The target is a PqqD family protein from Chloroflexota bacteria. The site considered here combines a short beta strand with neighboring helices, which carry several leucines and acidic side chains.

Target sequence: MTQHLERTYIRRRSDVASRIIEGEAIIVKIKTGENYSLNRVGALVWQMADGTHTLVDIVTAIMDRYDITVDQAQADLSELVSELEREQLVEVGEAPLHS

The starting binder is a nanobody of 126 residues: DVQLVESGGGLVQAGGSLRLSCAASGFTFGTAIMYWGRQAPGKGREWVSGISRFGGFIAYASSVKGRFTISRDNAKNTLYLQMNNLKPEDTALYYCVKGSKDDDHLYLKDDDFSYWGQGTQVTVSS

Predicted complex (target, then binder):
């Protein structure tokens, strides 16, 4: 999946509930009870998935907090976003996702 | 050939713990989504948990949420399942499952198993 980092936005879907516990995310689909967890890096991505941050913004935040290369951060983020979308936990768009 | 060899099963009292391991070979372990499944006597196969390639994105069946922890060590080509607070209904043959595609879901339905091992028996006595 080709993603244009500078114009791609993600937003947590309204039909999931989530909580951050010790820097990790616990996520539950409200209707089905399907549950997920994300490690600390994934939880940072999840917290920023409010429809107002681009993937470039998120890569920058990851690199500010973790000692990894830009190439690795971009690859890891792109894969995680695809996984979150596949599990129907986030929406992805090419413009800010305001309500 | 894909080979998945489970170990760590046994007999345990209710409330006890076990840690299962799955040694994987015949494929590049770090490129596959991995799962644990189980089959109780006389029942169909049940998906238990799935874990992303990096180990940072995980899904659990509601029946094991909060009690089981899936993990992986890609350097050792090994998948793990830590099972705590075991209950008699957890009695089953446990097997690890290899995902087959980049677009496999983390939350896997019961009838969509690609590759699975021989299994390791877990028996929980009351």
């Amino acid at each position: 999946m080709t993603q244009h980092l500078e114009r791609t936005y993600i937003r947590r879907r309204s039909d999931v509930a989530s909580r951050i516990i010790e820097g990790e995310a616990i996520i539950v689909k409200i209707k089905t009870g399907e549950n997920y967890s994300l490690n600390r890096v994934g939880a940072l991505v999840w917290q920023m998935a409010d429809g107002t941050h681009t993937l470039v913004d998120i890569v920058t935040a990851i690199m500010d907090r973790y000692d990894i290369t830009v190439d690795q951060a971009q690859a890891d983020l792109s894969e995680l976003v695809s996984e979150l979308e596949r599990e129907q936990l986030v929406e992805v768009g090419e413009a800010p996702l305001h309500s | 050939d894909v080979q998945l060899v489970e170990s760590g099963g046994g007999l345990v009292q209710a409330g006890g713990s076990l840690r299962l391991s799955c040694a994987a070979s015949g494929f590049t372990f770090g490129t596959a989504i991995m799962y644990w499944g189980r089959q109780a006597p006389g029942k169909g196969r049940e998906w238990v948990s799935g874990i992303s390639r990096f180990g940072g994105f995980i899904a659990y069946a509601s029946s094991v949420k909060g009690r089981f922890t899936i993990s992986r060590d890609n350097a050792k080509n090994t998948l793990y399942l830590q099972m705590n607070n075991l209950k008699p209904e957890d009695t089953a043959l446990y097997y690890c499952v290899k995902g087959s595609k980049d677009d496999d879901h983390l939350y896997l339905k019961d009838d969509d198993f690609s590759y699975w091992g021989q299994g390791t028996q877990v028996t929980v006595s009351s």

All structures and binding outcomes here are predictions drawn from a modelled interface, not measurements. Each design makes one substitution in the template, the best binder so far, and is compared with it. Residues are numbered sequentially along each chain, not by an antibody scheme.

## Design 1: position 106

What does tyrosine in place of Leu106 do in the binder's CDR3 loop?

Prediction: The modelled interface deteriorates sharply. Leu106 hydrogen-bonds through its backbone to the target's Glu87. Tyrosine could in principle do the same, but the variant has no reliable placement on the target, so the cause is unclear.

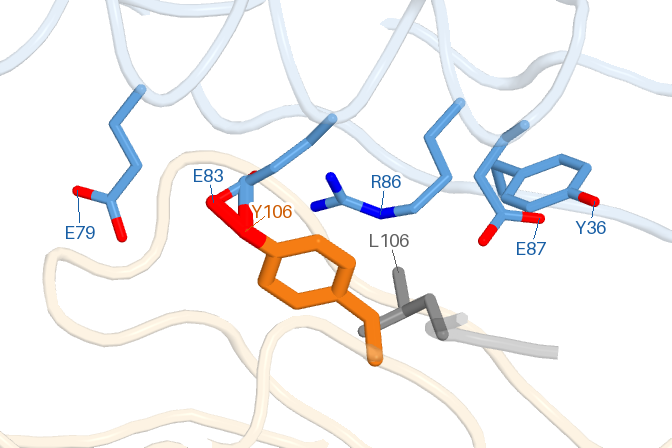
Tyrosine (orange) in place of Leu106 (gray), with target residues including Tyr36, Arg86 and Glu87 in blue. Throughout, dashed lines are the polar contacts of just the one model drawn; the description keeps to bonds found in a majority of the models.

## Design 2: position 56

How does histidine in place of Gly56, in CDR2, fare?

Prediction: The modelled interface improves, and this becomes the template. Glycine offers only a backbone hydrogen bond to target Asn39. Histidine keeps it, adds side-chain hydrogen bonds to target Asn39 and Asp76, and rests against Val41. These additions probably outweigh the hydrogen bonds lost at binder Tyr60 and His105.

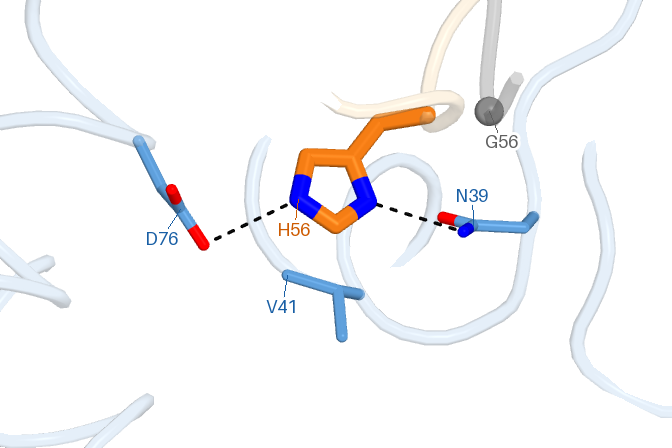
Histidine in place of Gly56, with target Asn39, Val41 and Asp76.

## Design 3: position 53

What about asparagine in place of Arg53, also in CDR2?

Prediction: It is computed to be unfavorable. Arginine forms a salt bridge with target Glu79. Asparagine still touches that glutamate and hydrogen-bonds to it, suggesting that the missing positive charge is what matters.

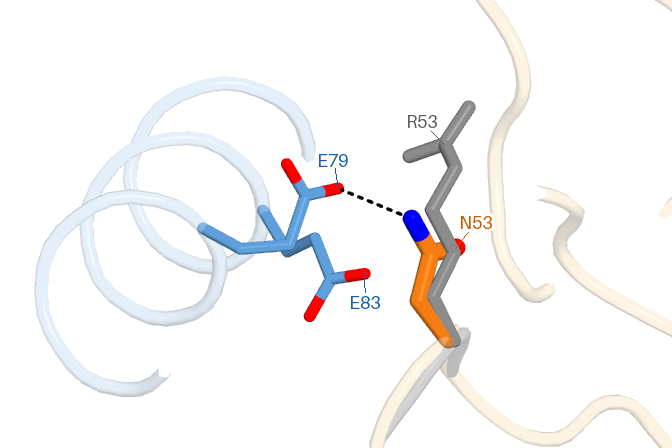
Asparagine in place of Arg53, with target Glu79 and Glu83.

## Design 4: position 56

What happens with lysine in place of His56?

Prediction: There is a large predicted loss. Histidine hydrogen-bonds to target Asn39 and Asp76, whereas the lysine complex is too uncertain to interpret. A flexible, charged chain may be a poor stand-in for a compact polar ring, even near an aspartate.

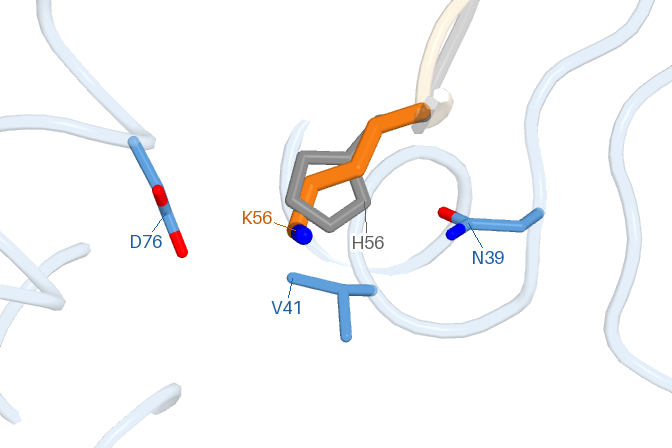
Lysine in place of His56, with target Asn39, Val41 and Asp76.

## Design 5: position 59

How does CDR2 respond to glutamate in place of Ala59?

Prediction: The substitution is predicted to impair binding severely. Alanine lies against target Tyr36, and no dependable binding arrangement emerges with glutamate. Its extra size or charge could be hard to accommodate beside that ring.

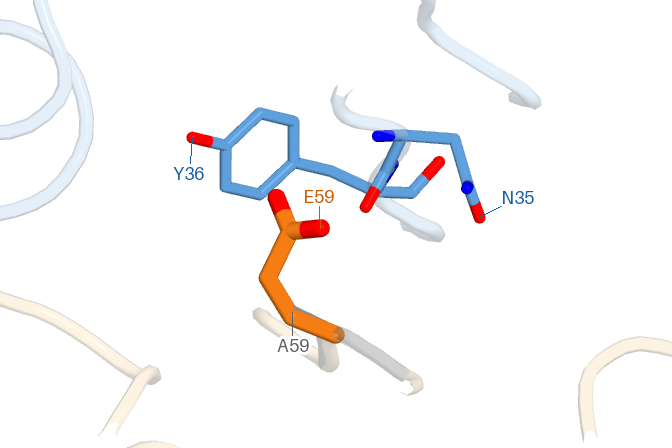
Glutamate in place of Ala59, overlaid on the template's pose, with target Asn35 and Tyr36.

## Design 6: position 57

What does leucine in place of Phe57 do in CDR2?

Prediction: It brings a predicted gain and joins His56 in the template. Leucine keeps phenylalanine's contacts with target Tyr36, Leu38, Glu83 and Leu84, but gives up Leu80, Glu87 and Leu89. Binder Ser52 and the Arg53 backbone gain hydrogen bonds to target Glu83, while His56 loses touch with target Asp76. The smaller hydrophobic side chain may let the loop settle differently against the helix.

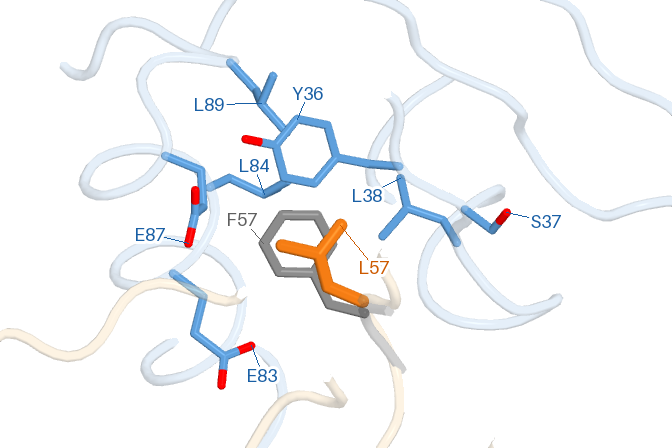
Leucine in place of Phe57, with target residues including Tyr36, Leu38, Glu83 and Leu84.

## Design 7: position 58

Next door, what is the effect of serine in place of Ile58?

Prediction: Modelled binding is about the same, and the template keeps isoleucine. Both residues make a backbone-to-backbone hydrogen bond with target Ser37, an interaction that needs no particular side chain.

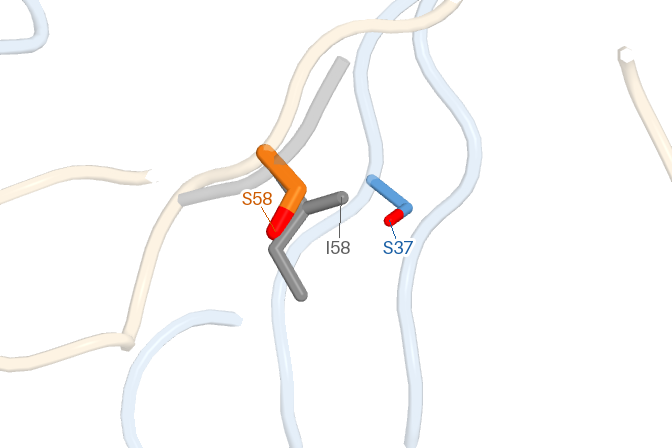
Serine in place of Ile58, with target Ser37.

## Design 8: position 105

In CDR3, what comes of asparagine in place of His105?

Prediction: The modelled interface holds steady, so histidine stays. Histidine touches target Arg86 and Glu87, while asparagine reaches only Glu87. The Arg86 contact seems dispensable in this template.

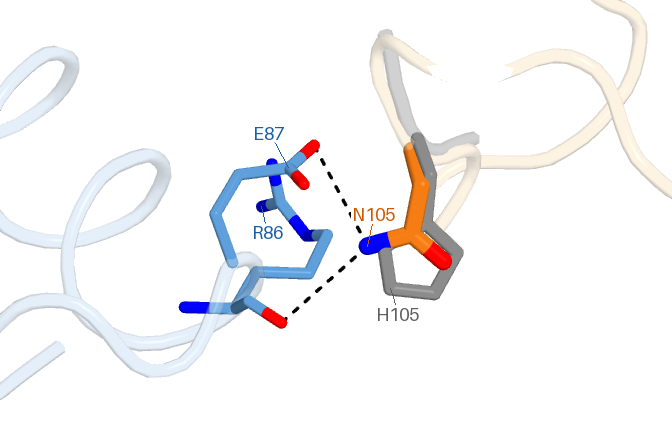
Asparagine in place of His105, with target Arg86 and Glu87.

## Design 9: position 56

How does phenylalanine in place of His56 compare?

Prediction: The modelled interface deteriorates. Phenylalanine keeps the backbone bond to target Asn39 and touches Asp76 and Leu80, but loses the side-chain hydrogen bond to Asn39 and the contact with Val41. Histidine's ring nitrogens probably supply something a hydrocarbon ring cannot.

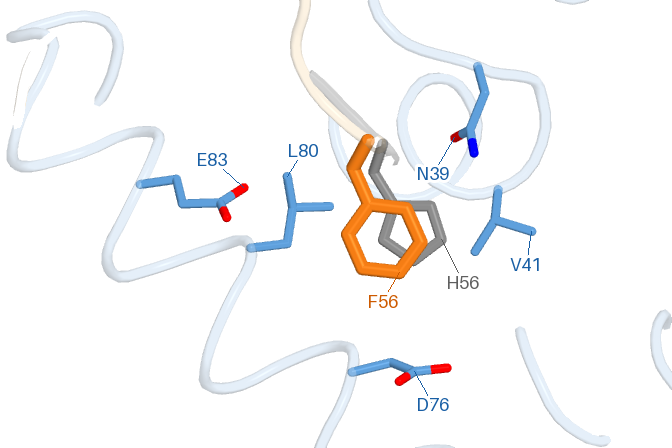
Phenylalanine in place of His56, with target residues including Asn39, Val41, Asp76 and Leu80.

## Design 10: position 52

What follows from asparagine in place of Ser52, in CDR2?

Prediction: It is computed to be strongly unfavorable. Both side chains touch target Glu83 and hydrogen-bond to it. However, binder Arg53 loses its backbone bond to that glutamate, and His56 loses its side-chain bond to target Asn39 and its contact with Val41. Asparagine may preserve its own interaction while unsettling the loop.

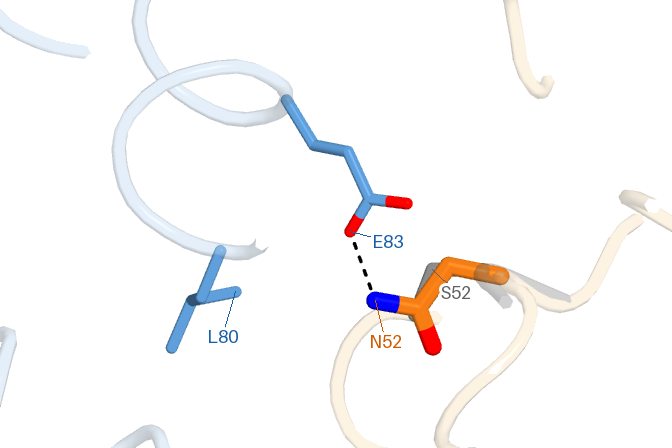
Asparagine in place of Ser52, with target Leu80 and Glu83.

## Design 11: position 33

Over in CDR1, what about phenylalanine in place of Ile33?

Prediction: The predicted loss is large. Isoleucine only grazes target Arg86, while phenylalanine leans on Glu83. Target Arg86 also trades its contact with binder His105 for a salt bridge with binder Asp104. These changes do not readily explain so large a drop.

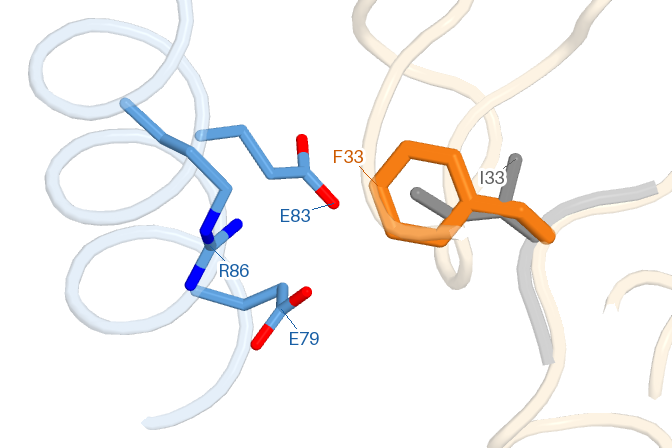
Phenylalanine in place of Ile33, with target Glu79, Glu83 and Arg86.

## Design 12: position 53

What does lysine in place of Arg53 do?

Prediction: Computed binding is essentially unchanged, and arginine is retained. Lysine preserves the salt bridge to target Glu79 and the backbone bond to Glu83, and likewise sits near the target's positive Arg86. Together with the asparagine result, this points to charge as the useful feature.

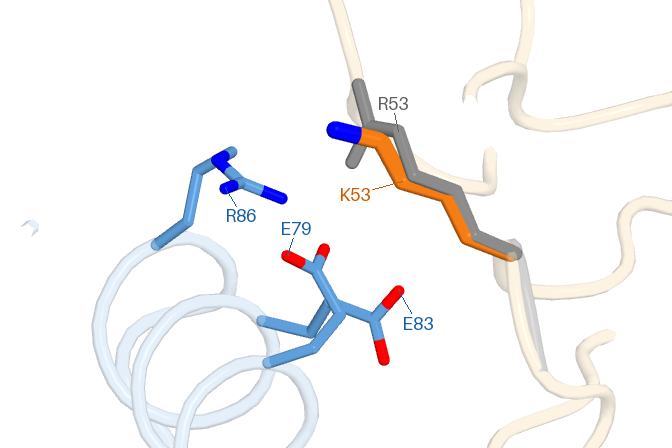
Lysine in place of Arg53, with target Glu79, Glu83 and Arg86.

## Design 13: position 58

How does phenylalanine in place of Ile58 fare?

Prediction: It is predicted to improve binding and is carried forward. The backbone bond to target Ser37 remains, and phenylalanine now lies across Ser37, Leu38 and Asn39. Binder Gly55, His56 and His105 gain hydrogen bonds to target Asn39, Asp76 and Glu87, respectively. The broad ring plausibly helps by covering surface that neither isoleucine nor serine uses.

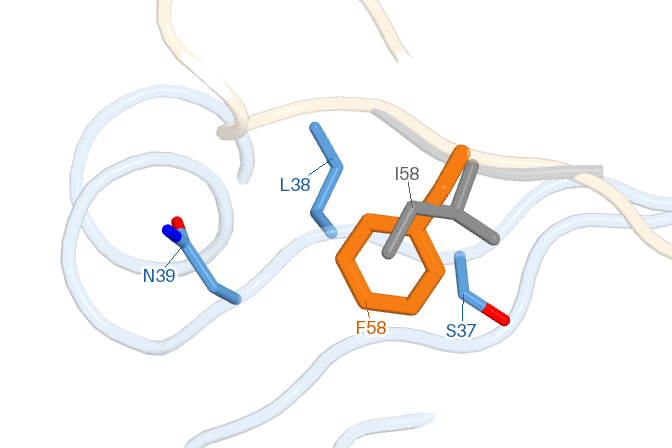
Phenylalanine in place of Ile58, with target Ser37, Leu38 and Asn39.

## Design 14: position 54

What happens with leucine in place of Phe54, in CDR2?

Prediction: There is no clear predicted gain or loss, so the template stands. Leucine keeps the contacts with target Asp76 and Glu79 but not Ala75. A few polar interactions disappear elsewhere, apparently at little cost.

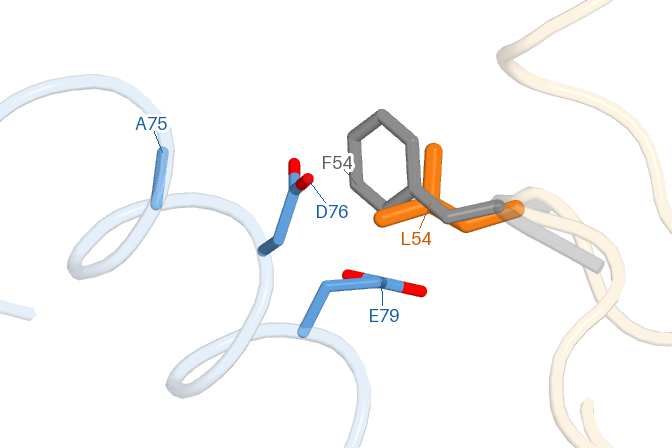
Leucine in place of Phe54, with target Ala75, Asp76 and Glu79.

## Design 15: position 105

What is the effect of serine in place of His105?

Prediction: The substitution is predicted to impair binding. In this template, histidine touches target Arg86 and Glu87 and hydrogen-bonds to the latter. Serine scarcely reaches Glu87, and binder Asp102 and Leu106 also lose contacts. Since asparagine is tolerated in the earlier template, serine may simply be too short.

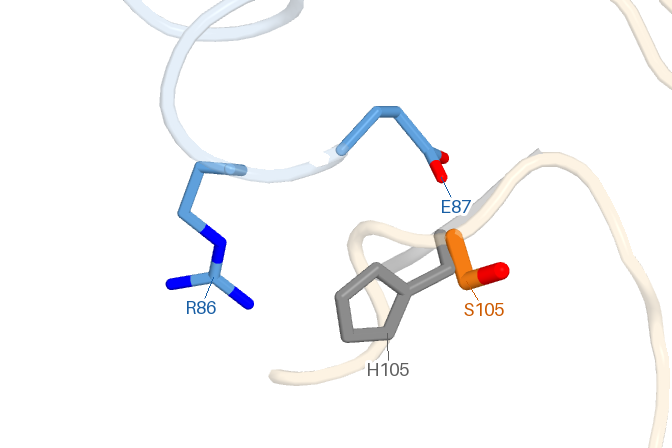
Serine in place of His105, with target Arg86 and Glu87.

## Design 16: position 52

What comes of arginine in place of Ser52?

Prediction: The result is a predicted loss. Arginine replaces serine's hydrogen bond to target Glu83 with salt bridges to Glu83 and Glu87, but approaches the like-charged Arg86. Binder His56, Asp102 and His105 all lose interactions. Repulsion and disturbed neighbors may outweigh the new bridges.

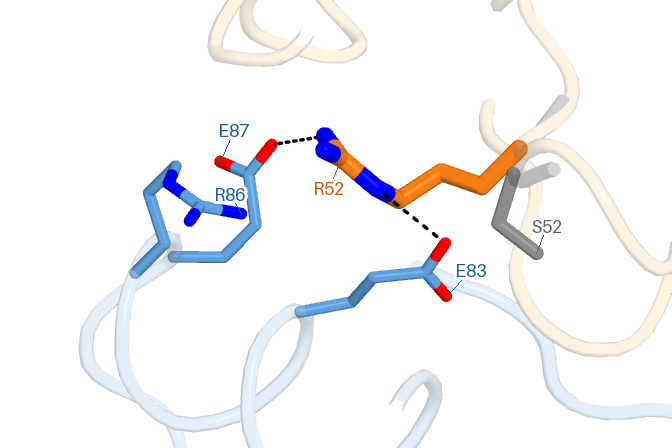
Arginine in place of Ser52, with target Glu83, Arg86 and Glu87.

## Design 17: position 56

With Phe58 now in the template, how does phenylalanine in place of His56 fare?

Prediction: It is again computed to be unfavorable. Contacts with target Val41, Asp76 and Leu80 survive, but the side-chain hydrogen bonds to Asn39 and Asp76 go, as do polar links from binder Arg53 and Gly55. This strengthens the inference that packing alone cannot replace histidine.

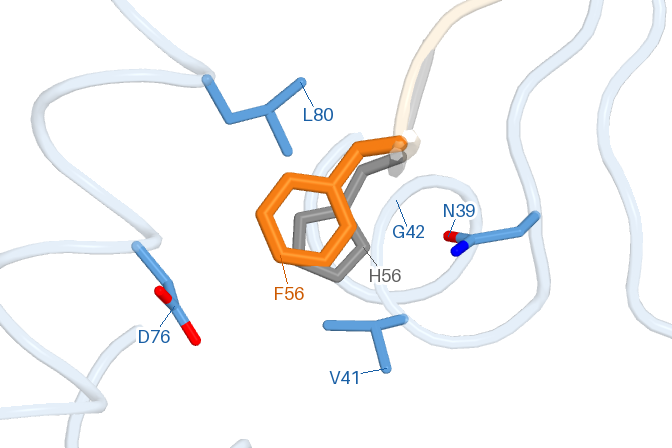
Phenylalanine in place of His56, with target Asn39, Val41, Gly42, Asp76 and Leu80.

## What this target wants

The best binder is design 13, with histidine in place of Gly56, leucine in place of Phe57 and phenylalanine in place of Ile58. Its interface is modelled with confidence, and its predicted gain over the start is large.

Final sequence: DVQLVESGGGLVQAGGSLRLSCAASGFTFGTAIMYWGRQAPGKGREWVSGISRFGHLFAYASSVKGRFTISRDNAKNTLYLQMNNLKPEDTALYYCVKGSKDDDHLYLKDDDFSYWGQGTQVTVSS

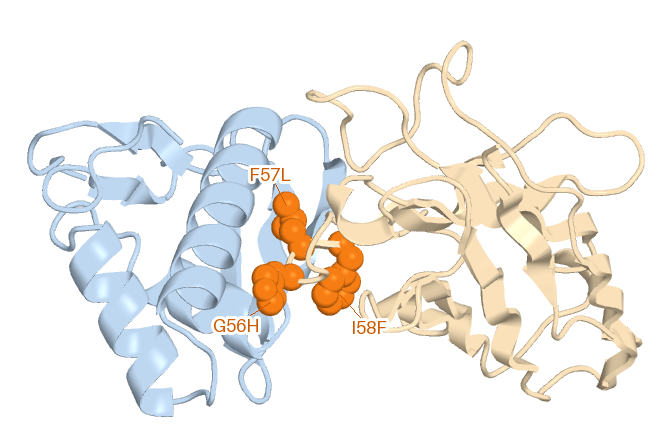
The final complex, with the target pale blue, the binder pale orange and the substituted side chains as orange spheres.

The predictions favor an interface carried by CDR2, whose backbone pairs with target Ser37 and Asn39. Along that stretch of the binder, they prefer a hydrogen-bonding histidine at 56, a medium-sized hydrophobic leucine at 57 between strand and helix, and an aromatic ring at 58 over the strand.

Facing the target's acidic helix, they favor a small serine at binder position 52, a positive charge at 53, and a polar side chain at 105 long enough to reach target Glu87. Binder position 54 accepts either phenylalanine or leucine.

The predictions argue against lysine or phenylalanine at binder position 56, glutamate at 59, and the bulkier replacements tried at 33, 52 and 106. They also suggest judging a new salt bridge by what happens around it, since an added charge can cost neighboring residues their contacts.